# Mutations in a nanobody designed against an EFTu-like domain protein

The target is translation elongation factor EFTu-like domain-containing protein, possibly a single domain of it.

Target sequence: MEEVSPAEEGKLIGKVTHYFSNIGVAVIELSDTLKVGDTIRIVGGETDFNQVVESMEVEHQKVKEAKSGDSVGLKVSQKVRDGYKAYKL

Starting nanobody, numbered sequentially rather than by an antibody scheme: EVQLVESGGGLVKPGGSLRLSCAASGFDIEDYAMAWFRQAPGKEREFVSAIWDFGYIEYARSVKGRFTISRDNAKNSLYLQMNSLRAEDTAVYYCAARGGDSVSLSPELIDYWGQGTLVTVSS

Predicted structure:
Amino acid sequence: MEEVSPAEEGKLIGKVTHYFSNIGVAVIELSDTLKVGDTIRIVGGETDFNQVVESMEVEHQKVKEAKSGDSVGLKVSQKVRDGYKAYKL
Amino acid sequence: EVQLVESGGGLVKPGGSLRLSCAASGFDIEDYAMAWFRQAPGKEREFVSAIWDFGYIEYARSVKGRFTISRDNAKNSLYLQMNSLRAEDTAVYYCAARGGDSVSLSPELIDYWGQGTLVTVSS
């Protein structure tokens, strides 16, 4: 069993590499596929929250799907920091 | 009155290097997000690299590890060092600037474009 149950943690799909605090946008470097409509969980420090991916950009173009190795920009509902982990539920 | 003038393009063999320059006038680049885009024949203009006014640097996946963006605020100039060039890097390279507090550099949102400099990578 993982340290966090699979039903609550999801599958690791990336890590936060930057946060634009002025507009609430996180940059997440992906290690697996992410699609618009997926629910993600972002965890780090005392932060742990879920949200639906409503839109995202790769290399400043809107995309509906992003893959391992892509960095996606997307709005997040809470402040995040470099190194936080992102999971797909 | 605003101008972005690119230079440094040319013909180079695969594996070679080029350094592009972009001289800005009519505004201070230190207050803008500065970017390089490129456009190959028959393709849409695509993002290459950017450096934001607060120092954040981004590279397109296809150039990361091979290209290095930099700026010199005293000379009001933006640079792109391009190493390990490949045939697929052949394109017209454009300097771009966007002001304000937005993080998006979608081509539609760019405030100023240069005229471009041609890079041809051919054996």
């Amino acid at each position: 069993m993982e340290e966090v149950s699979p039903a609550e943690e999801g599958k690791l799909i990336g890590k936060v590499t930057h946060y634009f605090s002025n507009i609430g946008v996180a940059v997440i470097e992906l290690s697996d596929t992410l699609k618009v409509g997926d629910t993600i969980r972002i965890v780090g420090g005392e932060t742990d929250f879920n949200q639906v991916v409503e839109s995202m950009e790769v290399e400043h173009q809107k995309v509906k799907e992003a893959k391992s190795g892509d960095s996606v920009g997307l709005k997040v509902s809470q402040k995040v920091r470099d190194g936080y982990k992102a999971y797909k539920l | 009155e605003v101008q972005l003038v690119e230079s440094g393009g040319g013909l180079v063999k695969p594996g070679g290097s080029l350094r592009l320059s972009c001289a800005a006038s009519g505004f201070d680049i230190e207050d803008y997000a500065m970017a390089w885009f490129r456009q190959a024949p028959g393709k849409e203009r695509e993002f290459v690299s950017a450096i934001w006014d607060f120092g954040y640097i981004e590279y397109a996946r296809s150039v990361k590890g091979r290209f290095t963006i930099s700026r010199d605020n005293a000379k009001n100039s933006l640079y792109l060092q391009m190493n390990s060039l490949r045939a697929e890097d052949t394109a017209v390279y454009y300097c771009a600037a966007r002001g304000g507090d937005s993080v998006s550099l979608s081509p539609e949102l760019i405030d100023y474009w240069g005229q471009g400099t041609l890079v041809t990578v051919s054996s």

All structures and outcomes here are computed predictions, not experimental measurements.

## Val103→Phe

Q: What happens when Val103, in the binder's CDR3 loop, becomes phenylalanine?

A: Predicted binding is improved, making this the best design so far. Valine rests against target Phe20, Ile23 and Val25. Phenylalanine gives up Ile23 but also reaches Val27, Glu57, His60 and Gly73, probably because its broad ring covers more of this partly hydrophobic surface. Elsewhere, binder Trp52, Phe54 and Asp101 gain contacts with target Phe20, His18 and Asn22, respectively.

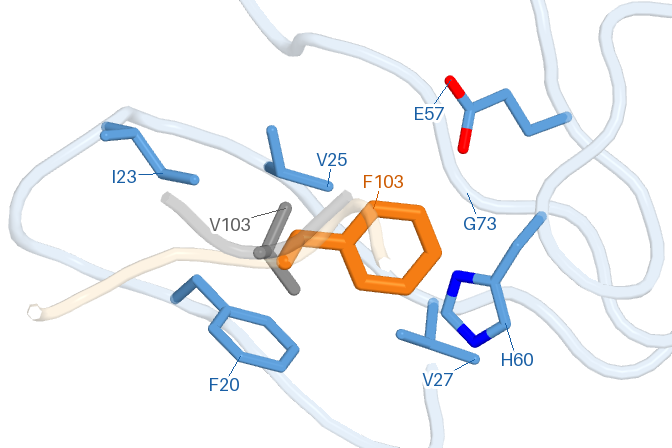
Val103→Phe, with the old side chain gray, the new one orange and target residues, including Phe20, Val25 and His60, blue. The close-ups each come from a single predicted structure, whose polar contacts are dashed; the text follows the consensus of the predictions, so the two can differ.

## Leu105→Asn

Q: With Phe103 in place, how does asparagine fare at CDR3 position 105?

A: It greatly reduces predicted binding. Leu105 lies against target His60 and forms a backbone hydrogen bond to it. Asparagine is similar in size but polar, so it may be a poor substitute for that nonpolar contact. The variant cannot be placed reliably on the target, leaving its contacts unknown.

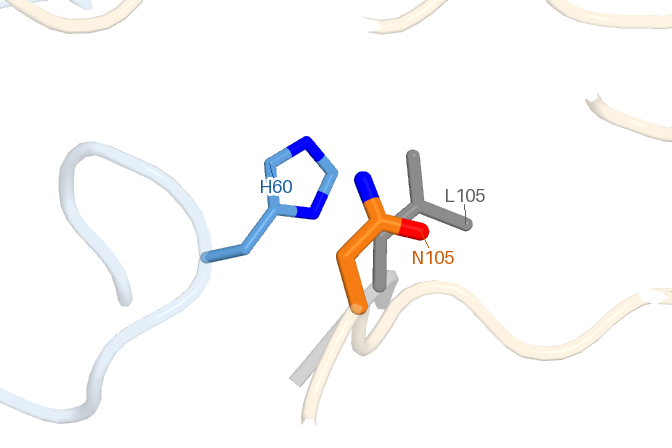
Leu105→Asn beside target His60.

## Leu105→Thr

Q: What about threonine at the same position?

A: Again predicted binding is greatly reduced, and no dependable bound structure emerges. Threonine is shorter than leucine, polar and branched close to the backbone. Together, the two designs suggest that leucine's hydrocarbon side chain helps seat the loop against target His60. Leu105 stays.

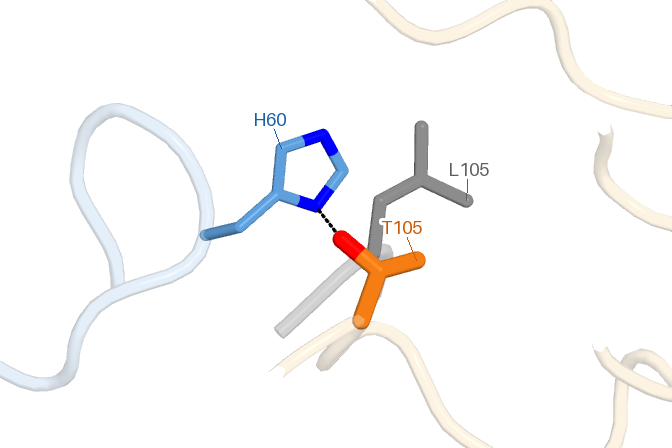
Leu105→Thr beside target His60.

## Phe103→Met

Q: How does the design respond to methionine in place of Phe103 in CDR3?

A: Predicted binding is sharply reduced. Methionine is hydrophobic, but its flexible chain may not reproduce the flat face that phenylalanine presents to target Phe20, Val25 and their neighbours. The modelled complex is too uncertain to confirm this.

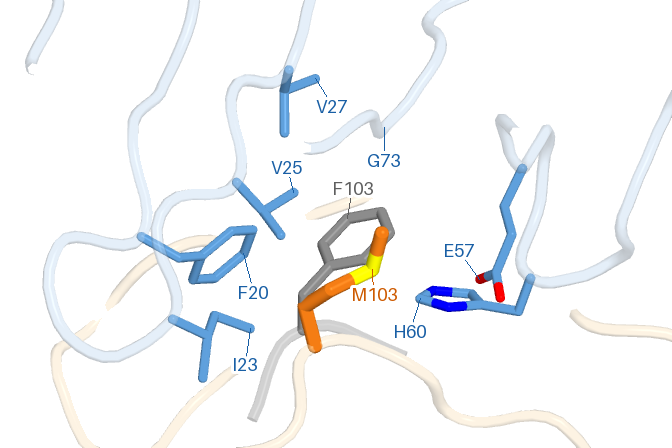
Phe103→Met among target residues including Phe20, Val25 and Val27.

## Phe103→Asp

Q: And if binder Phe103 becomes aspartate?

A: Predicted binding is reduced, so Phe103 is kept. A short, charged side chain seems ill suited to a site bordered by target Phe20, Val25 and the acidic Glu57. There is no trustworthy pose, however, and contacts cannot explain why the setback is smaller than with methionine.

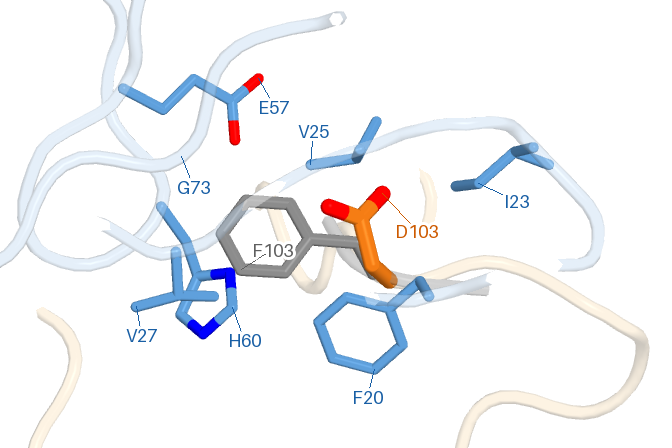
Phe103→Asp among target residues including Phe20, Val25 and Glu57.

## Glu58→His

Q: What follows from exchanging Glu58, in the binder's CDR2, for histidine?

A: The mutation greatly reduces predicted binding and is dropped. Glu58 touches target His60 and hydrogen-bonds to it, a natural pairing of a carboxylate with an imidazole ring. Histidine changes both charge and shape, which may disrupt that pairing, though the variant's position on the target is unresolved.

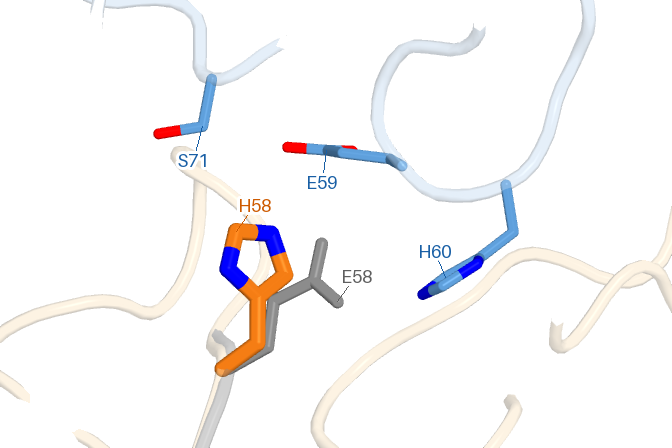
Glu58→His laid onto the earlier design's pose, with target Glu59, His60 and Ser71.

## Ser106→Gly

Q: What is the effect of trimming Ser106, in CDR3, to glycine?

A: Predicted binding is essentially unchanged, and the best design so far keeps serine. Serine hydrogen-bonds to the backbone of target His60, whereas glycine only grazes that residue. Binder Phe54 and Phe103 also lose touch with target His18 and Val27, respectively, and binder Arg61 loses a hydrogen bond to the backbone of target Ser68. These interactions appear dispensable here.

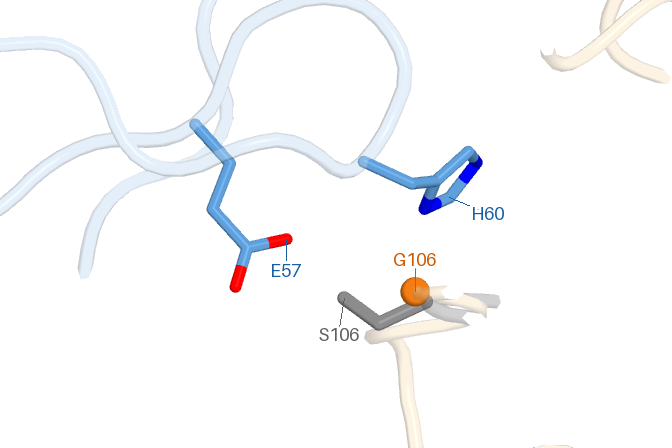
Ser106→Gly with target Glu57 and His60.

## Ser106→Leu

Q: How does leucine compare with serine at binder position 106?

A: Leucine improves predicted binding and joins Phe103 in the best design so far. The serine hydrogen bond disappears, as does the contact between binder Phe54 and target His18, but leucine settles against target Glu57, Gln61 and Lys62. These polar residues have hydrocarbon stems, which probably give it a useful packing surface.

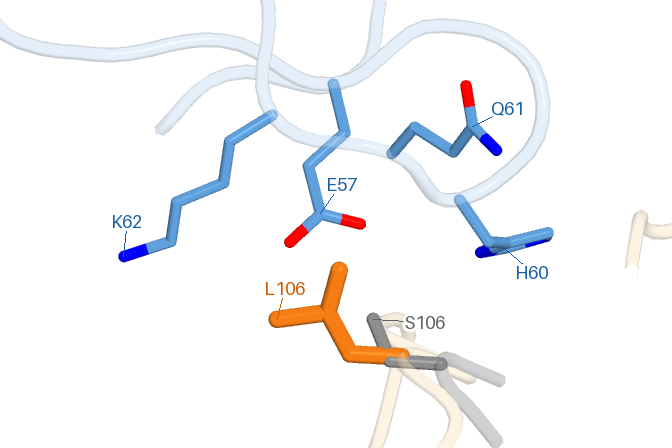
Ser106→Leu with target Glu57, His60, Gln61 and Lys62.

## Glu58→Ser

Q: In the design carrying Phe103 and Leu106, what does serine do at CDR2 position 58?

A: Predicted binding is greatly reduced, and Glu58 remains. Serine still touches and hydrogen-bonds to target His60, and binder Arg61 gains a hydrogen bond to the backbone of target Gly69. However, binder Leu105 loses its backbone bond to His60, while binder Trp52 and Asp101 stop packing against target Phe20 and Asn22, respectively. Taken with the histidine result, this suggests that glutamate's reach or charge matters beyond simply making a hydrogen bond.

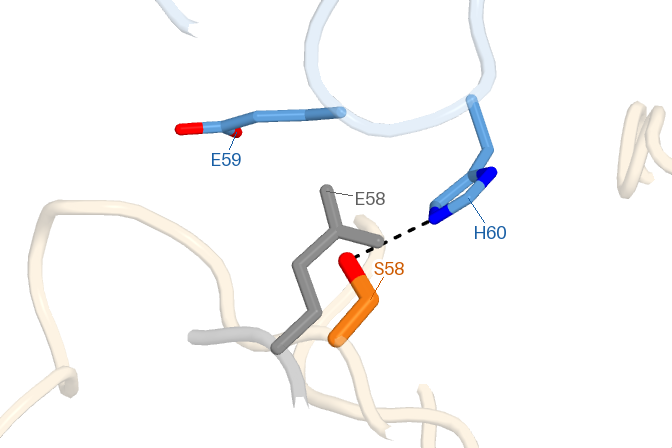
Glu58→Ser with target Glu59 and His60.

## Asp101→Phe

Q: What happens if Asp101, in CDR3, gives way to phenylalanine?

A: This design has reduced predicted binding and is set aside. Aspartate rests against target Asn22 and hydrogen-bonds to it, while phenylalanine merely brushes target Ile23. Binder Phe103 also loses contact with target Glu57. The ring apparently sacrifices a polar interaction without finding a surface to cover.

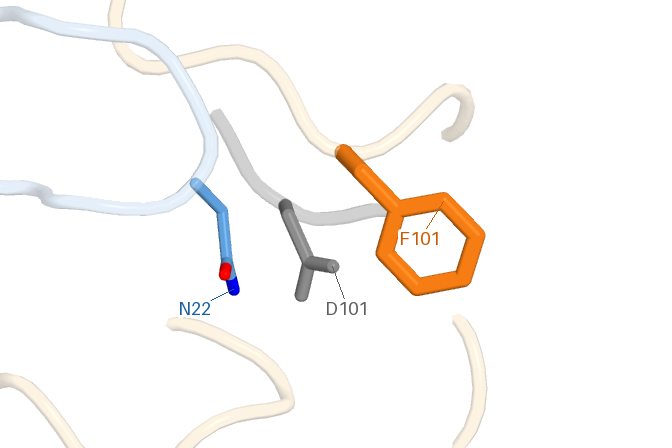
Asp101→Phe with target Asn22.

## Ser102→Met

Q: How does methionine fare in place of the next CDR3 residue, Ser102?

A: Predicted binding is reduced, so serine stays. Ser102 makes only glancing contact with target Phe20 and Ile23, and methionine just skims Ile23. So small a difference in contacts does not explain the result.

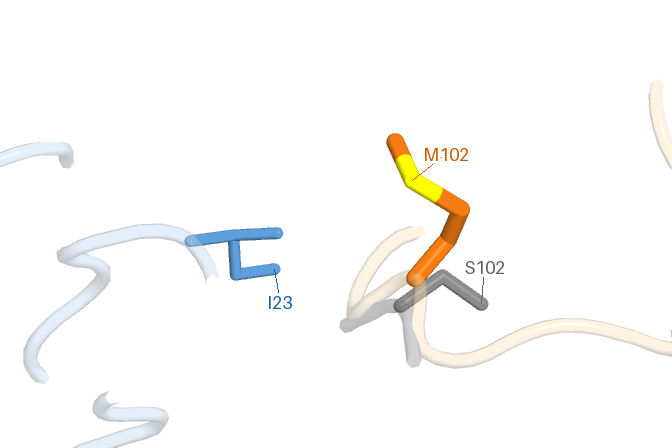
Ser102→Met with target Ile23.

## Phe103→Val

Q: With Leu106 present, what comes of returning binder position 103 to valine?

A: The reversal greatly reduces predicted binding. Valine meets only target Phe20 and Ile23, leaving Val25, Val27, Glu57, His60 and Gly73 out of reach. Binder Trp52 and Asp101 also lose their respective packing against target Phe20 and Asn22. This largely mirrors the first mutation, suggesting that Phe103 supports neighbouring contacts as well as its own.

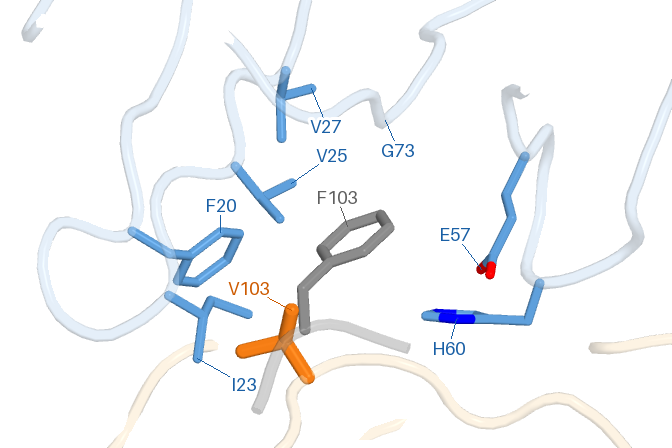
Phe103→Val among target residues including Phe20, Ile23 and Val25.

## Phe54→His

Q: What is the effect of replacing Phe54, in CDR2, with histidine?

A: Predicted binding is greatly improved, and His54 is carried forward with Phe103 and Leu106. Histidine preserves phenylalanine's contact with target Phe20 and adds a hydrogen bond to target His18. A flat ring bearing nitrogen atoms can serve both a nonpolar and a polar neighbour, which probably accounts for the gain.

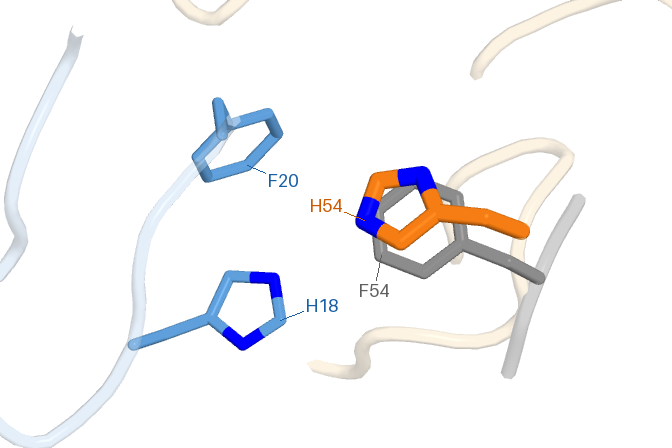
Phe54→His with target His18 and Phe20.

## Ser102→Arg

Q: With His54 installed, how does arginine do at CDR3 position 102?

A: It reduces predicted binding and is not kept. Both serine and arginine sit at the fringe of target Phe20 and Ile23, so the contacts offer no explanation. Since methionine also fares worse than serine, the loop may prefer a small residue here.

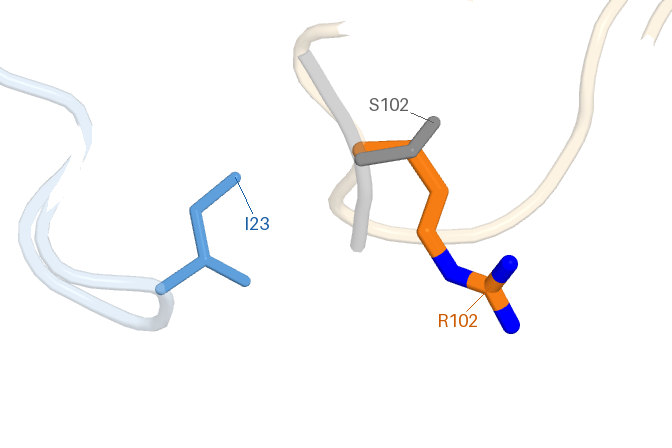
Ser102→Arg with target Ile23.

## Phe103→Met alongside His54 and Leu106

Q: What does methionine at position 103 do in a binder that now has His54 and Leu106?

A: Predicted binding is once more greatly reduced. Methionine retains contact with target Phe20 and Val25 but misses Glu57, His60 and Gly73, all of which phenylalanine reaches. Hydrophobicity alone seems insufficient without the ring's breadth and rigidity.

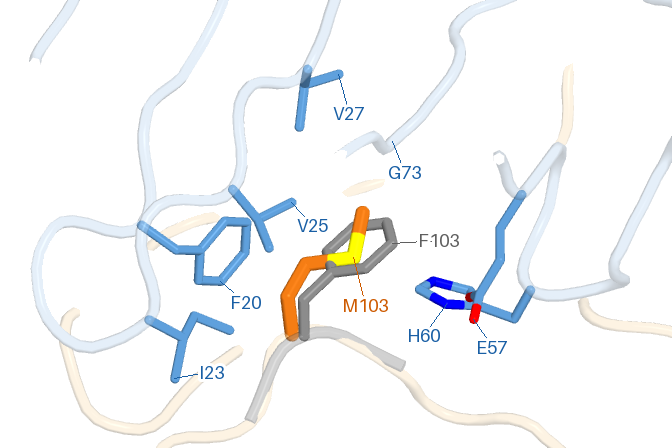
Phe103→Met among target residues including Phe20, Val25, Glu57 and His60.

## Tyr56→Leu

Q: What happens when Tyr56, in CDR2, becomes leucine?

A: Predicted binding is strongly reduced, and tyrosine is retained. Both side chains lie against target His18 and Phe20, and binder Phe103 even gains contact with target Val27, so the contacts do not account for the loss. One possibility is that tyrosine's aromatic ring suits these target rings better than a branched aliphatic chain does.

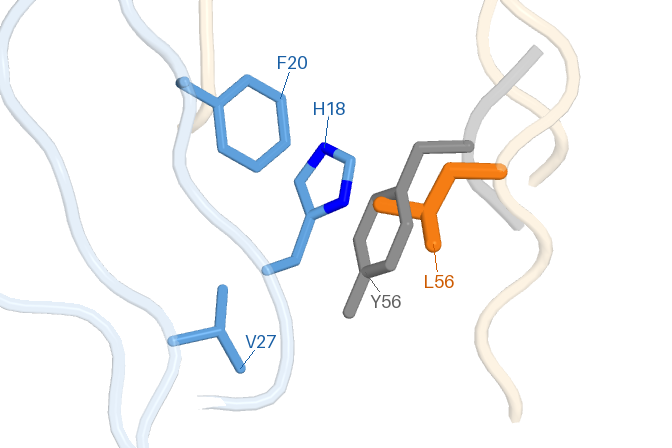
Tyr56→Leu with target His18, Phe20 and Val27.

## Phe54→His, Val103→Phe and Ser106→Leu together

The best design overall combines these three mutations. Its predicted binding is greatly improved over the start, and its interface is modelled with confidence.

Final sequence: EVQLVESGGGLVKPGGSLRLSCAASGFDIEDYAMAWFRQAPGKEREFVSAIWDHGYIEYARSVKGRFTISRDNAKNSLYLQMNSLRAEDTAVYYCAARGGDSFSLLPELIDYWGQGTLVTVSS

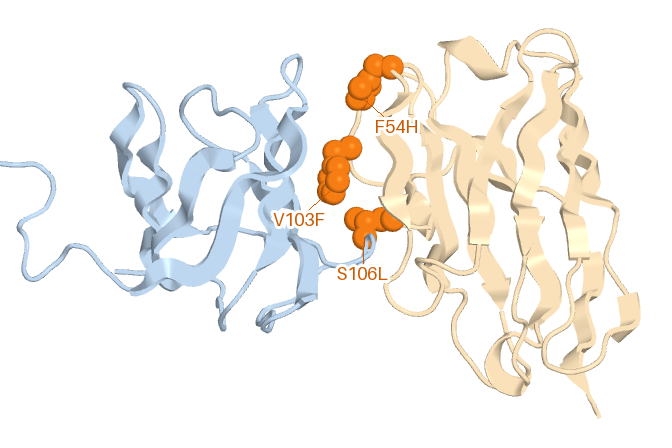
The whole final complex, with the target pale blue, the binder pale orange and side chains that differ from the start as orange spheres.

## What this target wants from a binder

Around the target's strand residues His18, Phe20 and Val25, the predictions favor rings on the binder: Phe103 for broad coverage, Tyr56 for aromatic contact, and His54 for packing combined with a hydrogen bond.

Along the target loop from Glu57 to Lys62, they favor binder Glu58 and Leu105 against His60, with Leu106 lying on the nearby long side chains. At target Asn22, they prefer the polar binder Asp101 to phenylalanine. Binder Phe47, Trp52, Ser104 and Arg61 also make modelled contacts, including a salt bridge from Arg61 to target Asp70, but no mutation tests them.

The predictions argue against small or flexible replacements for binder Phe103, leucine at 56, histidine or serine at 58, short polar residues at 105 and long side chains at 102. They favor added bulk where it meets target surface, as at binder positions 103 and 106.